User: The target is an anti-anti-sigma regulatory factor from Actinomadura.

Target sequence: MRTPFTTPSGISVKFSPRQTVLRLPAVFGLANYDDLRDCSRRLLDDGTPAMVLDLTGCEYCDPSTMEAILRLHIHVSEVDTPLSLRLPASGTVPRVCATTGVSRVVPVEETGADGPPTHLHGRFRR

Starting minibinder: SERERYERFLADTLREARDRPPRATPEARRVLRNILRAQYEEYVRRMGALPSPEVRRLFRELLRRLA

Modelled complex:
């Protein structure tokens, strides 16, 4: 019954029976901070089994993004709602999450079913 | 201005952390400290100047409390 929507600052919200997914825009900074905080709090108040913060489309973030993520993590922990992150495979976003320590305290979704390849070029083909 | 907006954001988030400390695990508190330091460094990088004396004082007070 819940219709997907996009917040004024470009956060995309989609619902499923198992979780609510908030996808961050390509550029996330100070202008998006309050929007994420307010949107996520409203969604948690409405009730959701789990929340996913999807940064896979995010190309730029800064420390305000990391603070927003951490404060959301603390809040979901207080209301016993699981939160996980989807991160891009490479680039600034996962590096900043690792450097700040956010990816150590907020669960990160695994990207694939298989482990890392054991051969790349080396068996040639790896 | 962009500087005034950024300064206000820093002051507000630091006052919030001072006045309403998050109920968090010790590791999450350490991560918050790291992020707040990164906020200060990012301000200096973007603005080419230190934050105001008020923001600098808030940082010092908060980092002592979260140490």
């Amino acid at each position: 019954m819940r219709t997907p929507f996009t917040t004024p600052s470009g956060i995309s919200v989609k619902f499923s029976p198992r979780q609510t997914v908030l996808r961050l825009p390509a550029v996330f900074g100070l202008a998006n901070y309050d929007d994420l905080r307010d949107c996520s709090r409203r969604l948690l108040d409405d009730g959701t089994p789990a929340m996913v913060l999807d940064l896979t489309g995010c190309e730029y973030c800064d420390p305000s993004t990391m603070e927003a993520i951490l404060r959301l993590h603390i809040h979901v922990s207080e209301v016993d709602t699981p939160l996980s992150l989807r991160l891009p495979a490479s680039g600034t976003v996962p590096r900043v999450c690792a450097t700040t320590g956010v990816s150590r305290v907020v669960p990160v979704e695994e990207t694939g079913a298989d482990g890392p390849p054991t051969h790349l070029h080396g068996r040639f083909r790896r | 201005s962009e500087r005034e907006r950024y300064e206000r954001f820093l002051a507000d988030t630091l006052r919030e952390a001072r006045d309403r400390p998050p109920r968090a695990t010790p590791e999450a508190r350490r991560v918050l400290r790291n992020i707040l330091r990164a906020q200060y460094e990012e301000y200096v990088r973007r603005m080419g100047a230190l934050p105001s004396p008020e923001v600098r004082r808030l940082f010092r007070e908060l980092l002592r409390r979260l140490a």

Model: Every structure and every verdict on binding here is a prediction, not a measurement.

User: The first round is p.Ile35His. Binder Ile35 rests against target Met66, Glu67, Leu70 and Thr100. What happens?

Model: The modelled interaction gets far weaker, and the binder has no reliable placement. This largely nonpolar patch probably suits a branched aliphatic side chain better than a polar ring. The starting design remains the template.

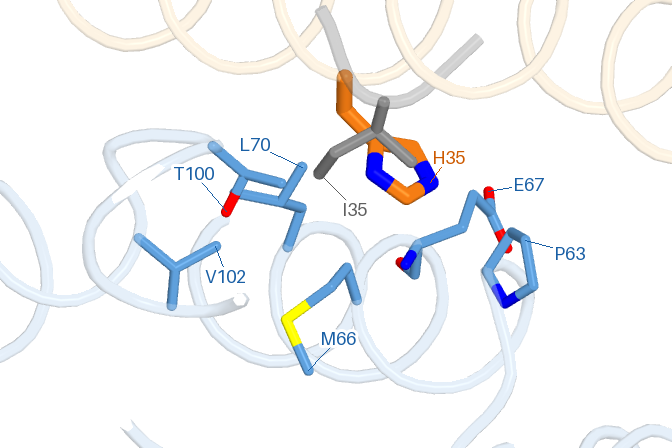
p.Ile35His beside target Met66, Glu67, Leu70 and Thr100, with the old side chain gray, the new one orange and target residues blue. Each close-up shows one of several predicted models, with close polar atoms joined by dashes; some don't hold up in repeat predictions, and the text doesn't count them.

User: What about p.Tyr6Leu/p.Glu27Arg/p.Gln39Trp/p.Arg46Asn? On the target, the original residues respectively meet Leu30; Arg104 and Val105; Pro63 and Glu67; and Tyr60 and Asp62.

Model: This underperforms badly in silico, with no trustworthy pose. Removing the salt bridges to target Arg104 and Asp62 could hurt, as could tryptophan's bulk, but the effects cannot be separated.

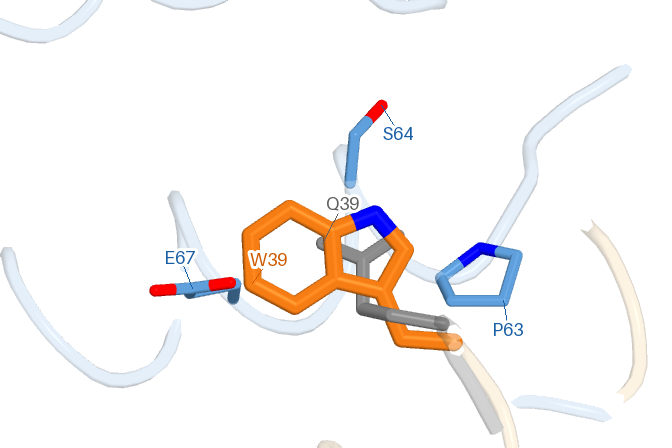
p.Gln39Trp near target Pro63, Ser64 and Glu67, overlaid on the template's pose.

User: And p.Asn34Tyr/p.Ile35Asn/p.Gln39Leu/p.Glu42Leu? Binder Asn34 hydrogen-bonds to the target's Thr100 backbone, Ile35 covers its nonpolar patch, and Gln39 and Glu42 flank target Pro63.

Model: The variant is much less likely to bind, by the model, and its position is uncertain. A polar residue at 35 is again a suspect, though any of the four could contribute.

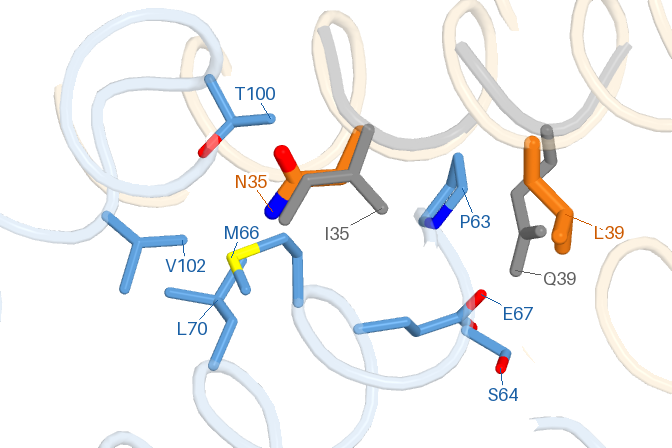
p.Ile35Asn and p.Gln39Leu near target Pro63, Met66, Glu67 and Leu70, overlaid on the template's pose.

User: Next is p.Ala28Gln/p.Phe59Met. Binder Ala28 grazes target Leu70 and Val105, while Phe59 makes no lasting target contact.

Model: The modelled interface improves, making this the template. Gln28 hydrogen-bonds to target His73, binder Asn34 now also leans on target Thr100, and Met59 stays off the interface. Glutamine's reach and polar tip plausibly help, although neither replacement is tried alone.

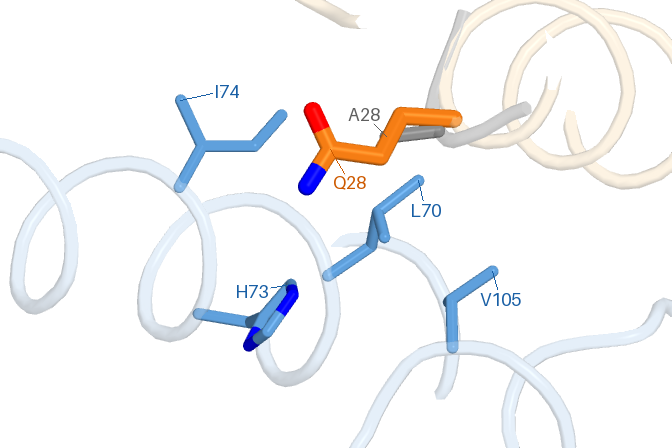
p.Ala28Gln among target Leu70, His73, Ile74 and Val105.

User: What does p.Gln28Met do to the residue bonded to target His73?

Model: The modelled interaction gets weaker, so Gln28 stays. Methionine lies against target Ile74 and Val105, but that packing apparently cannot make up for losing the polar amide.

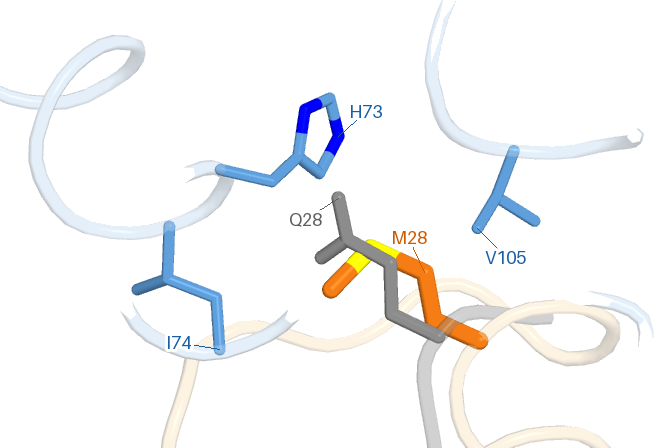
p.Gln28Met beside target His73, Ile74 and Val105.

User: How about p.Phe9Gln, where the first helix meets target Leu30, Tyr33 and Ser64?

Model: It outperforms the template in silico and takes its place. Of those partners, Gln9 keeps only Leu30. The binder's loop engages target Arg71 through Pro22 and the Arg20 backbone, while Gln28 trades its His73 bond for contact with target Ile74. Binder Pro22 leaves target Ile74, and Ile35 leaves Leu70. The smaller side chain may let the binder settle differently, though these mixed changes give no clear explanation.

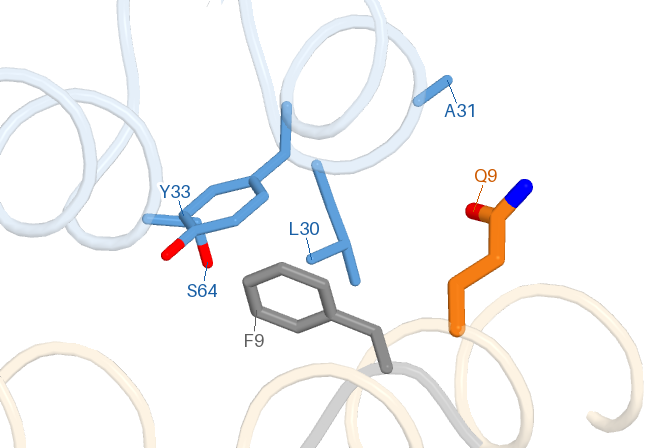
p.Phe9Gln near target Leu30, Tyr33 and Ser64.

User: Then p.Tyr6Phe/p.Leu10Phe? Binder Tyr6 sits against target Leu30, which Leu10 only brushes.

Model: The pair is predicted to be harmful and is dropped. Both phenylalanines touch Leu30 much as their predecessors do, so the contacts leave the decline unexplained.

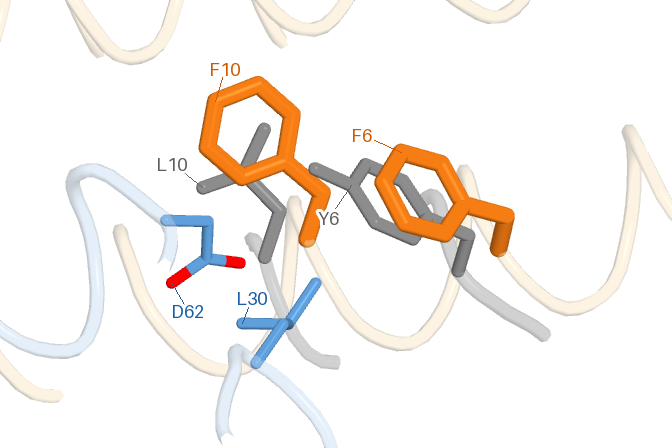
p.Tyr6Phe/p.Leu10Phe with target Leu30 and Asp62.

User: Binder Glu16 hardly reaches target Arg37. How does p.Glu16Asp fare?

Model: It is predicted to be harmless but no help, so Glu16 stays. Asp16 forms a salt bridge with Arg37, and binder Ile35 picks up target Pro63. The charge pair may gain little because water competes for it.

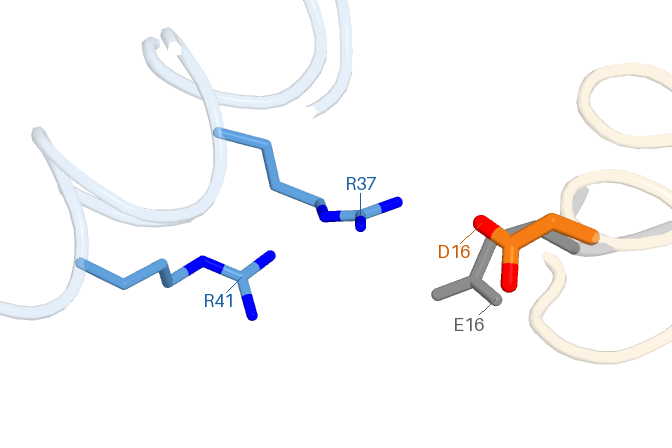
p.Glu16Asp near target Arg37 and Arg41.

User: Now p.Ala17Glu/p.Gln28Trp. Binder Ala17 skims target Glu67 and Arg71, and Gln28 touches target Ile74.

Model: The modelled interface deteriorates sharply. Trp28 spreads over target Leu70, His73, Ile74 and Val105, while Glu17 scarcely meets Arg71. The loop loses its hold on Arg71, and binder Gln39 loses a hydrogen bond to target Ser64. The large ring may shift the binder, though Glu17 could share the blame.

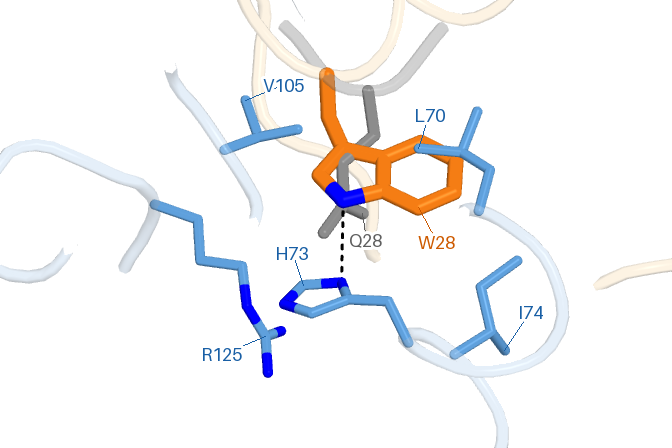
p.Gln28Trp among target Leu70, His73, Ile74 and Val105.

User: What of p.Thr13Ile/p.Arg23Gln/p.Glu27Asp/p.Glu42Thr? On the target, the originals respectively touch Tyr33; Ile74 and Glu78, faintly; Arg104 and Val105; and Tyr60 and Pro63.

Model: The modelled interaction is about as strong as before, and the template stands. Ile13 adds target Leu30, but the shorter Asp27 and Thr42 lose the Arg104 salt bridge and Tyr60 hydrogen bond. Those links may be dispensable, or offset by new packing.

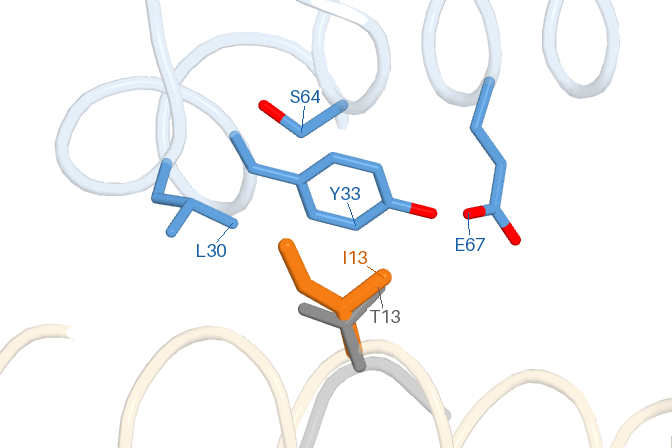
p.Thr13Ile near target Leu30 and Tyr33.

User: And p.Tyr6His/p.Leu10Met/p.Ala17Ser/p.Arg20Trp? The first two positions adjoin target Leu30, Ala17 skims target Glu67 and Arg71, and Arg20's backbone bonds to Arg71.

Model: Together they are predicted to be very harmful. Ser17 and Trp20 hydrogen-bond to Glu67, and Trp20 lies across target Leu70, Arg71 and Ile74. However, His6 and Met10 lose Leu30, and binder Leu32 swaps target Leu70 for Glu67. The binder seems to be displaced from useful nonpolar contacts.

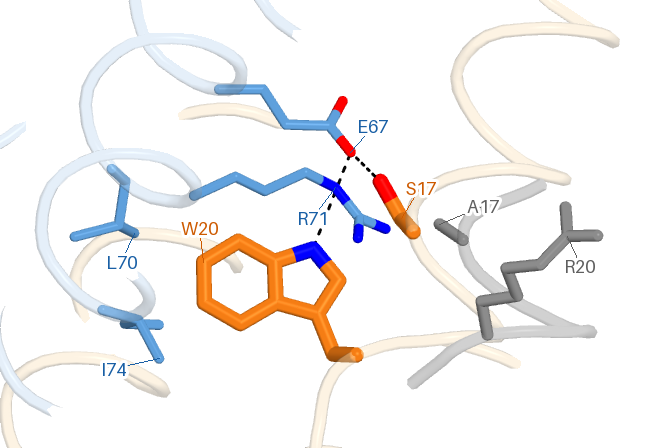
p.Arg20Trp and p.Ala17Ser near target Glu67, Leu70, Arg71 and Ile74, with the old binder overlaid on the new pose.

User: What about p.Gln39Leu alone? Binder Gln39 rests on target Pro63 and hydrogen-bonds to Ser64 and Glu67.

Model: The modelled interface is essentially no better or worse, so Gln39 stays. Leucine contacts Pro63 and Ser64 without hydrogen bonds, suggesting that packing can suffice here.

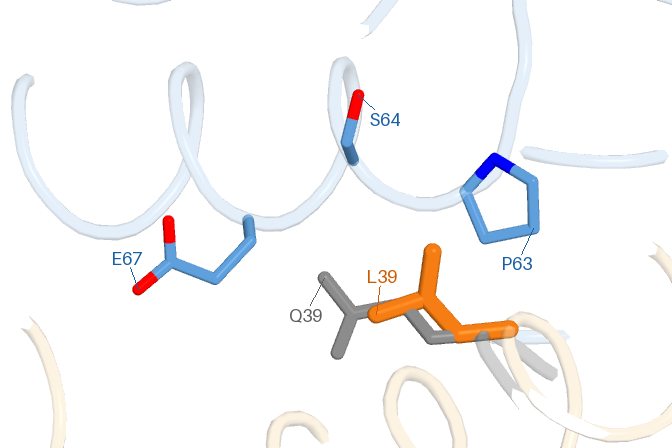
p.Gln39Leu beside target Pro63, Ser64 and Glu67.

User: Next, p.Ala24Glu/p.Val31Lys. Binder Ala24 grazes target Ile74, and Val31 nestles among target Leu70, Gly101, Val102 and Val105.

Model: This is far less likely to bind, by the model, and no dependable pose emerges. Burying a long, charged lysine in that nonpolar hollow is the likelier problem, though Glu24 is not cleared.

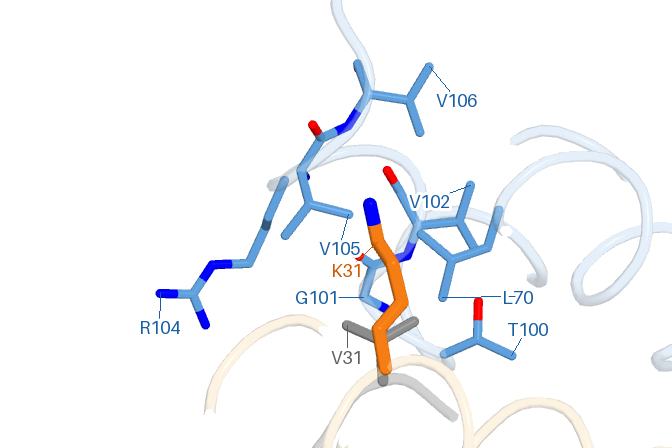
p.Val31Lys near target Leu70, Gly101, Val102 and Val105, overlaid on the template's pose.

User: And p.Asp12Arg/p.Val31Ala/p.Leu32Met/p.Leu66Ala? Binder Val31 occupies that hollow, Leu32 touches target Leu70, and Asp12 and Leu66 have no steady target partner.

Model: The modelled interaction gets stronger, and this becomes the template. Arg12 forms a salt bridge with target Asp34, Met32 keeps Leu70, Ala31 makes only light contact, and Ala66 stays off the interface. Binder Pro22, Gln28 and Ile35 regain target Ile74, His73 and Leu70 respectively, while Gln39 loses its bond to Glu67. Charge matching and a closer fit may both help, but no single replacement can be credited.

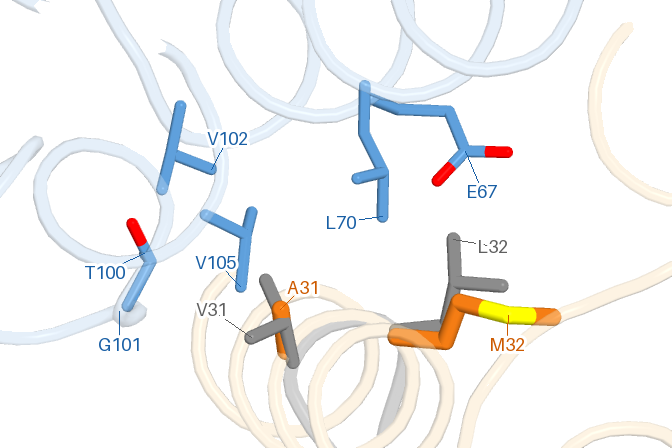
p.Val31Ala and p.Leu32Met near target Leu70, Thr100, Gly101 and Val102.

User: Binder Ala31 only brushes target Leu70, Thr100 and Gly101. What does p.Ala31Gly do?

Model: It underperforms severely in silico, leaving the placement uncertain. Glycine probably loosens the helix and removes the last nonpolar side-chain cover from the hollow.

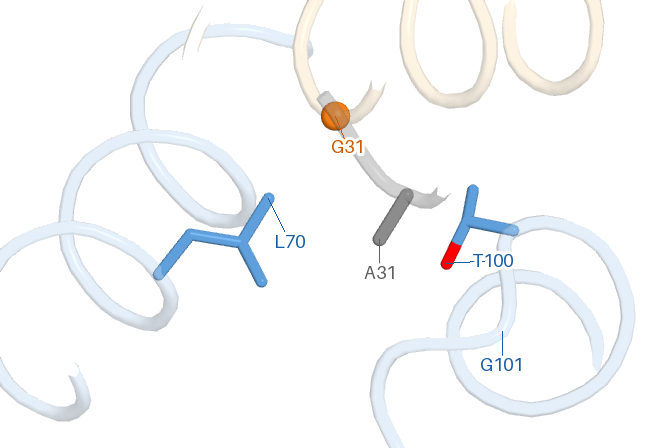
p.Ala31Gly beside target Leu70, Thr100 and Gly101.

User: How about p.Ala38Glu, where the binder lies against target Pro63?

Model: The modelled interface deteriorates greatly, with no credible pose. This close approach probably has neither room nor a partner for a carboxylate.

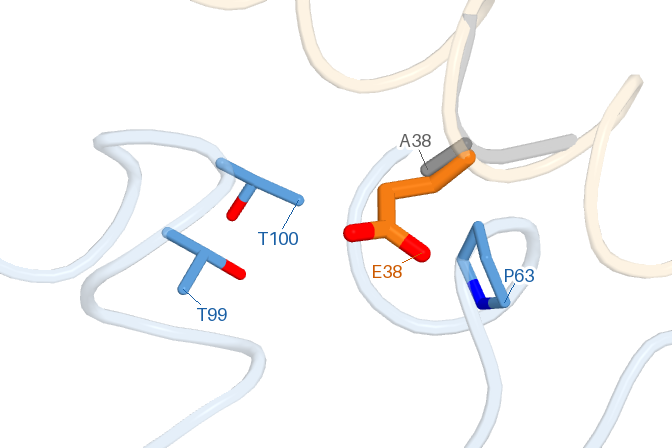
p.Ala38Glu near target Pro63, Thr99 and Thr100, overlaid on the template's pose.

User: Which design comes out best, and what does this target want?

Model: The best carries p.Phe9Gln/p.Asp12Arg/p.Ala28Gln/p.Val31Ala/p.Leu32Met/p.Phe59Met/p.Leu66Ala. It far outperforms the start in silico, with a confidently predicted interface.

Final sequence: SERERYERQLARTLREARDRPPRATPEQRRAMRNILRAQYEEYVRRMGALPSPEVRRLMRELLRRAA

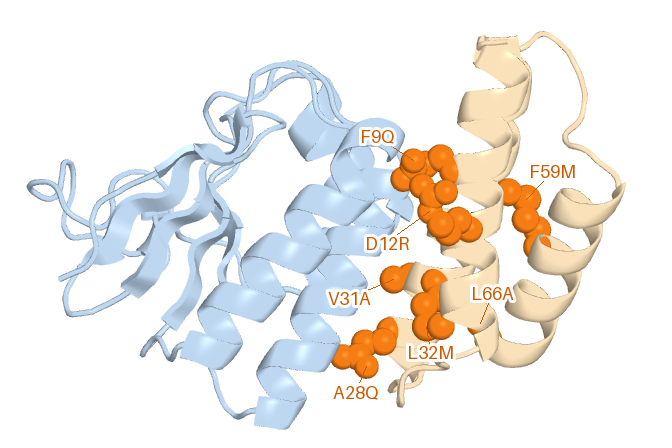
The final complex, with the target pale blue, the binder pale orange and side chains differing from the start as orange spheres.

The predictions favor a compact, nonpolar face on the binder's second helix: isoleucine at 35 over target Met66, Glu67, Leu70 and Thr100, alanine at 38 against Pro63, alanine or valine at 31, and methionine or leucine at 32 on Leu70. Binder Asn34 bonds to the Thr100 backbone alongside.

Around that core, they favor glutamine at binder positions 9 and 28, with Tyr6 on target Leu30 and the loop against target Arg71 and Ile74. Arginine at 12, facing target Asp34, belongs to the best combination. Position 39 accepts glutamine or leucine, and 16 either acidic residue.

They disfavor polar residues at 35, glutamate at 38, glycine and probably lysine at 31, and methionine or possibly tryptophan at 28. Extra contacts alone do not reliably strengthen predicted binding.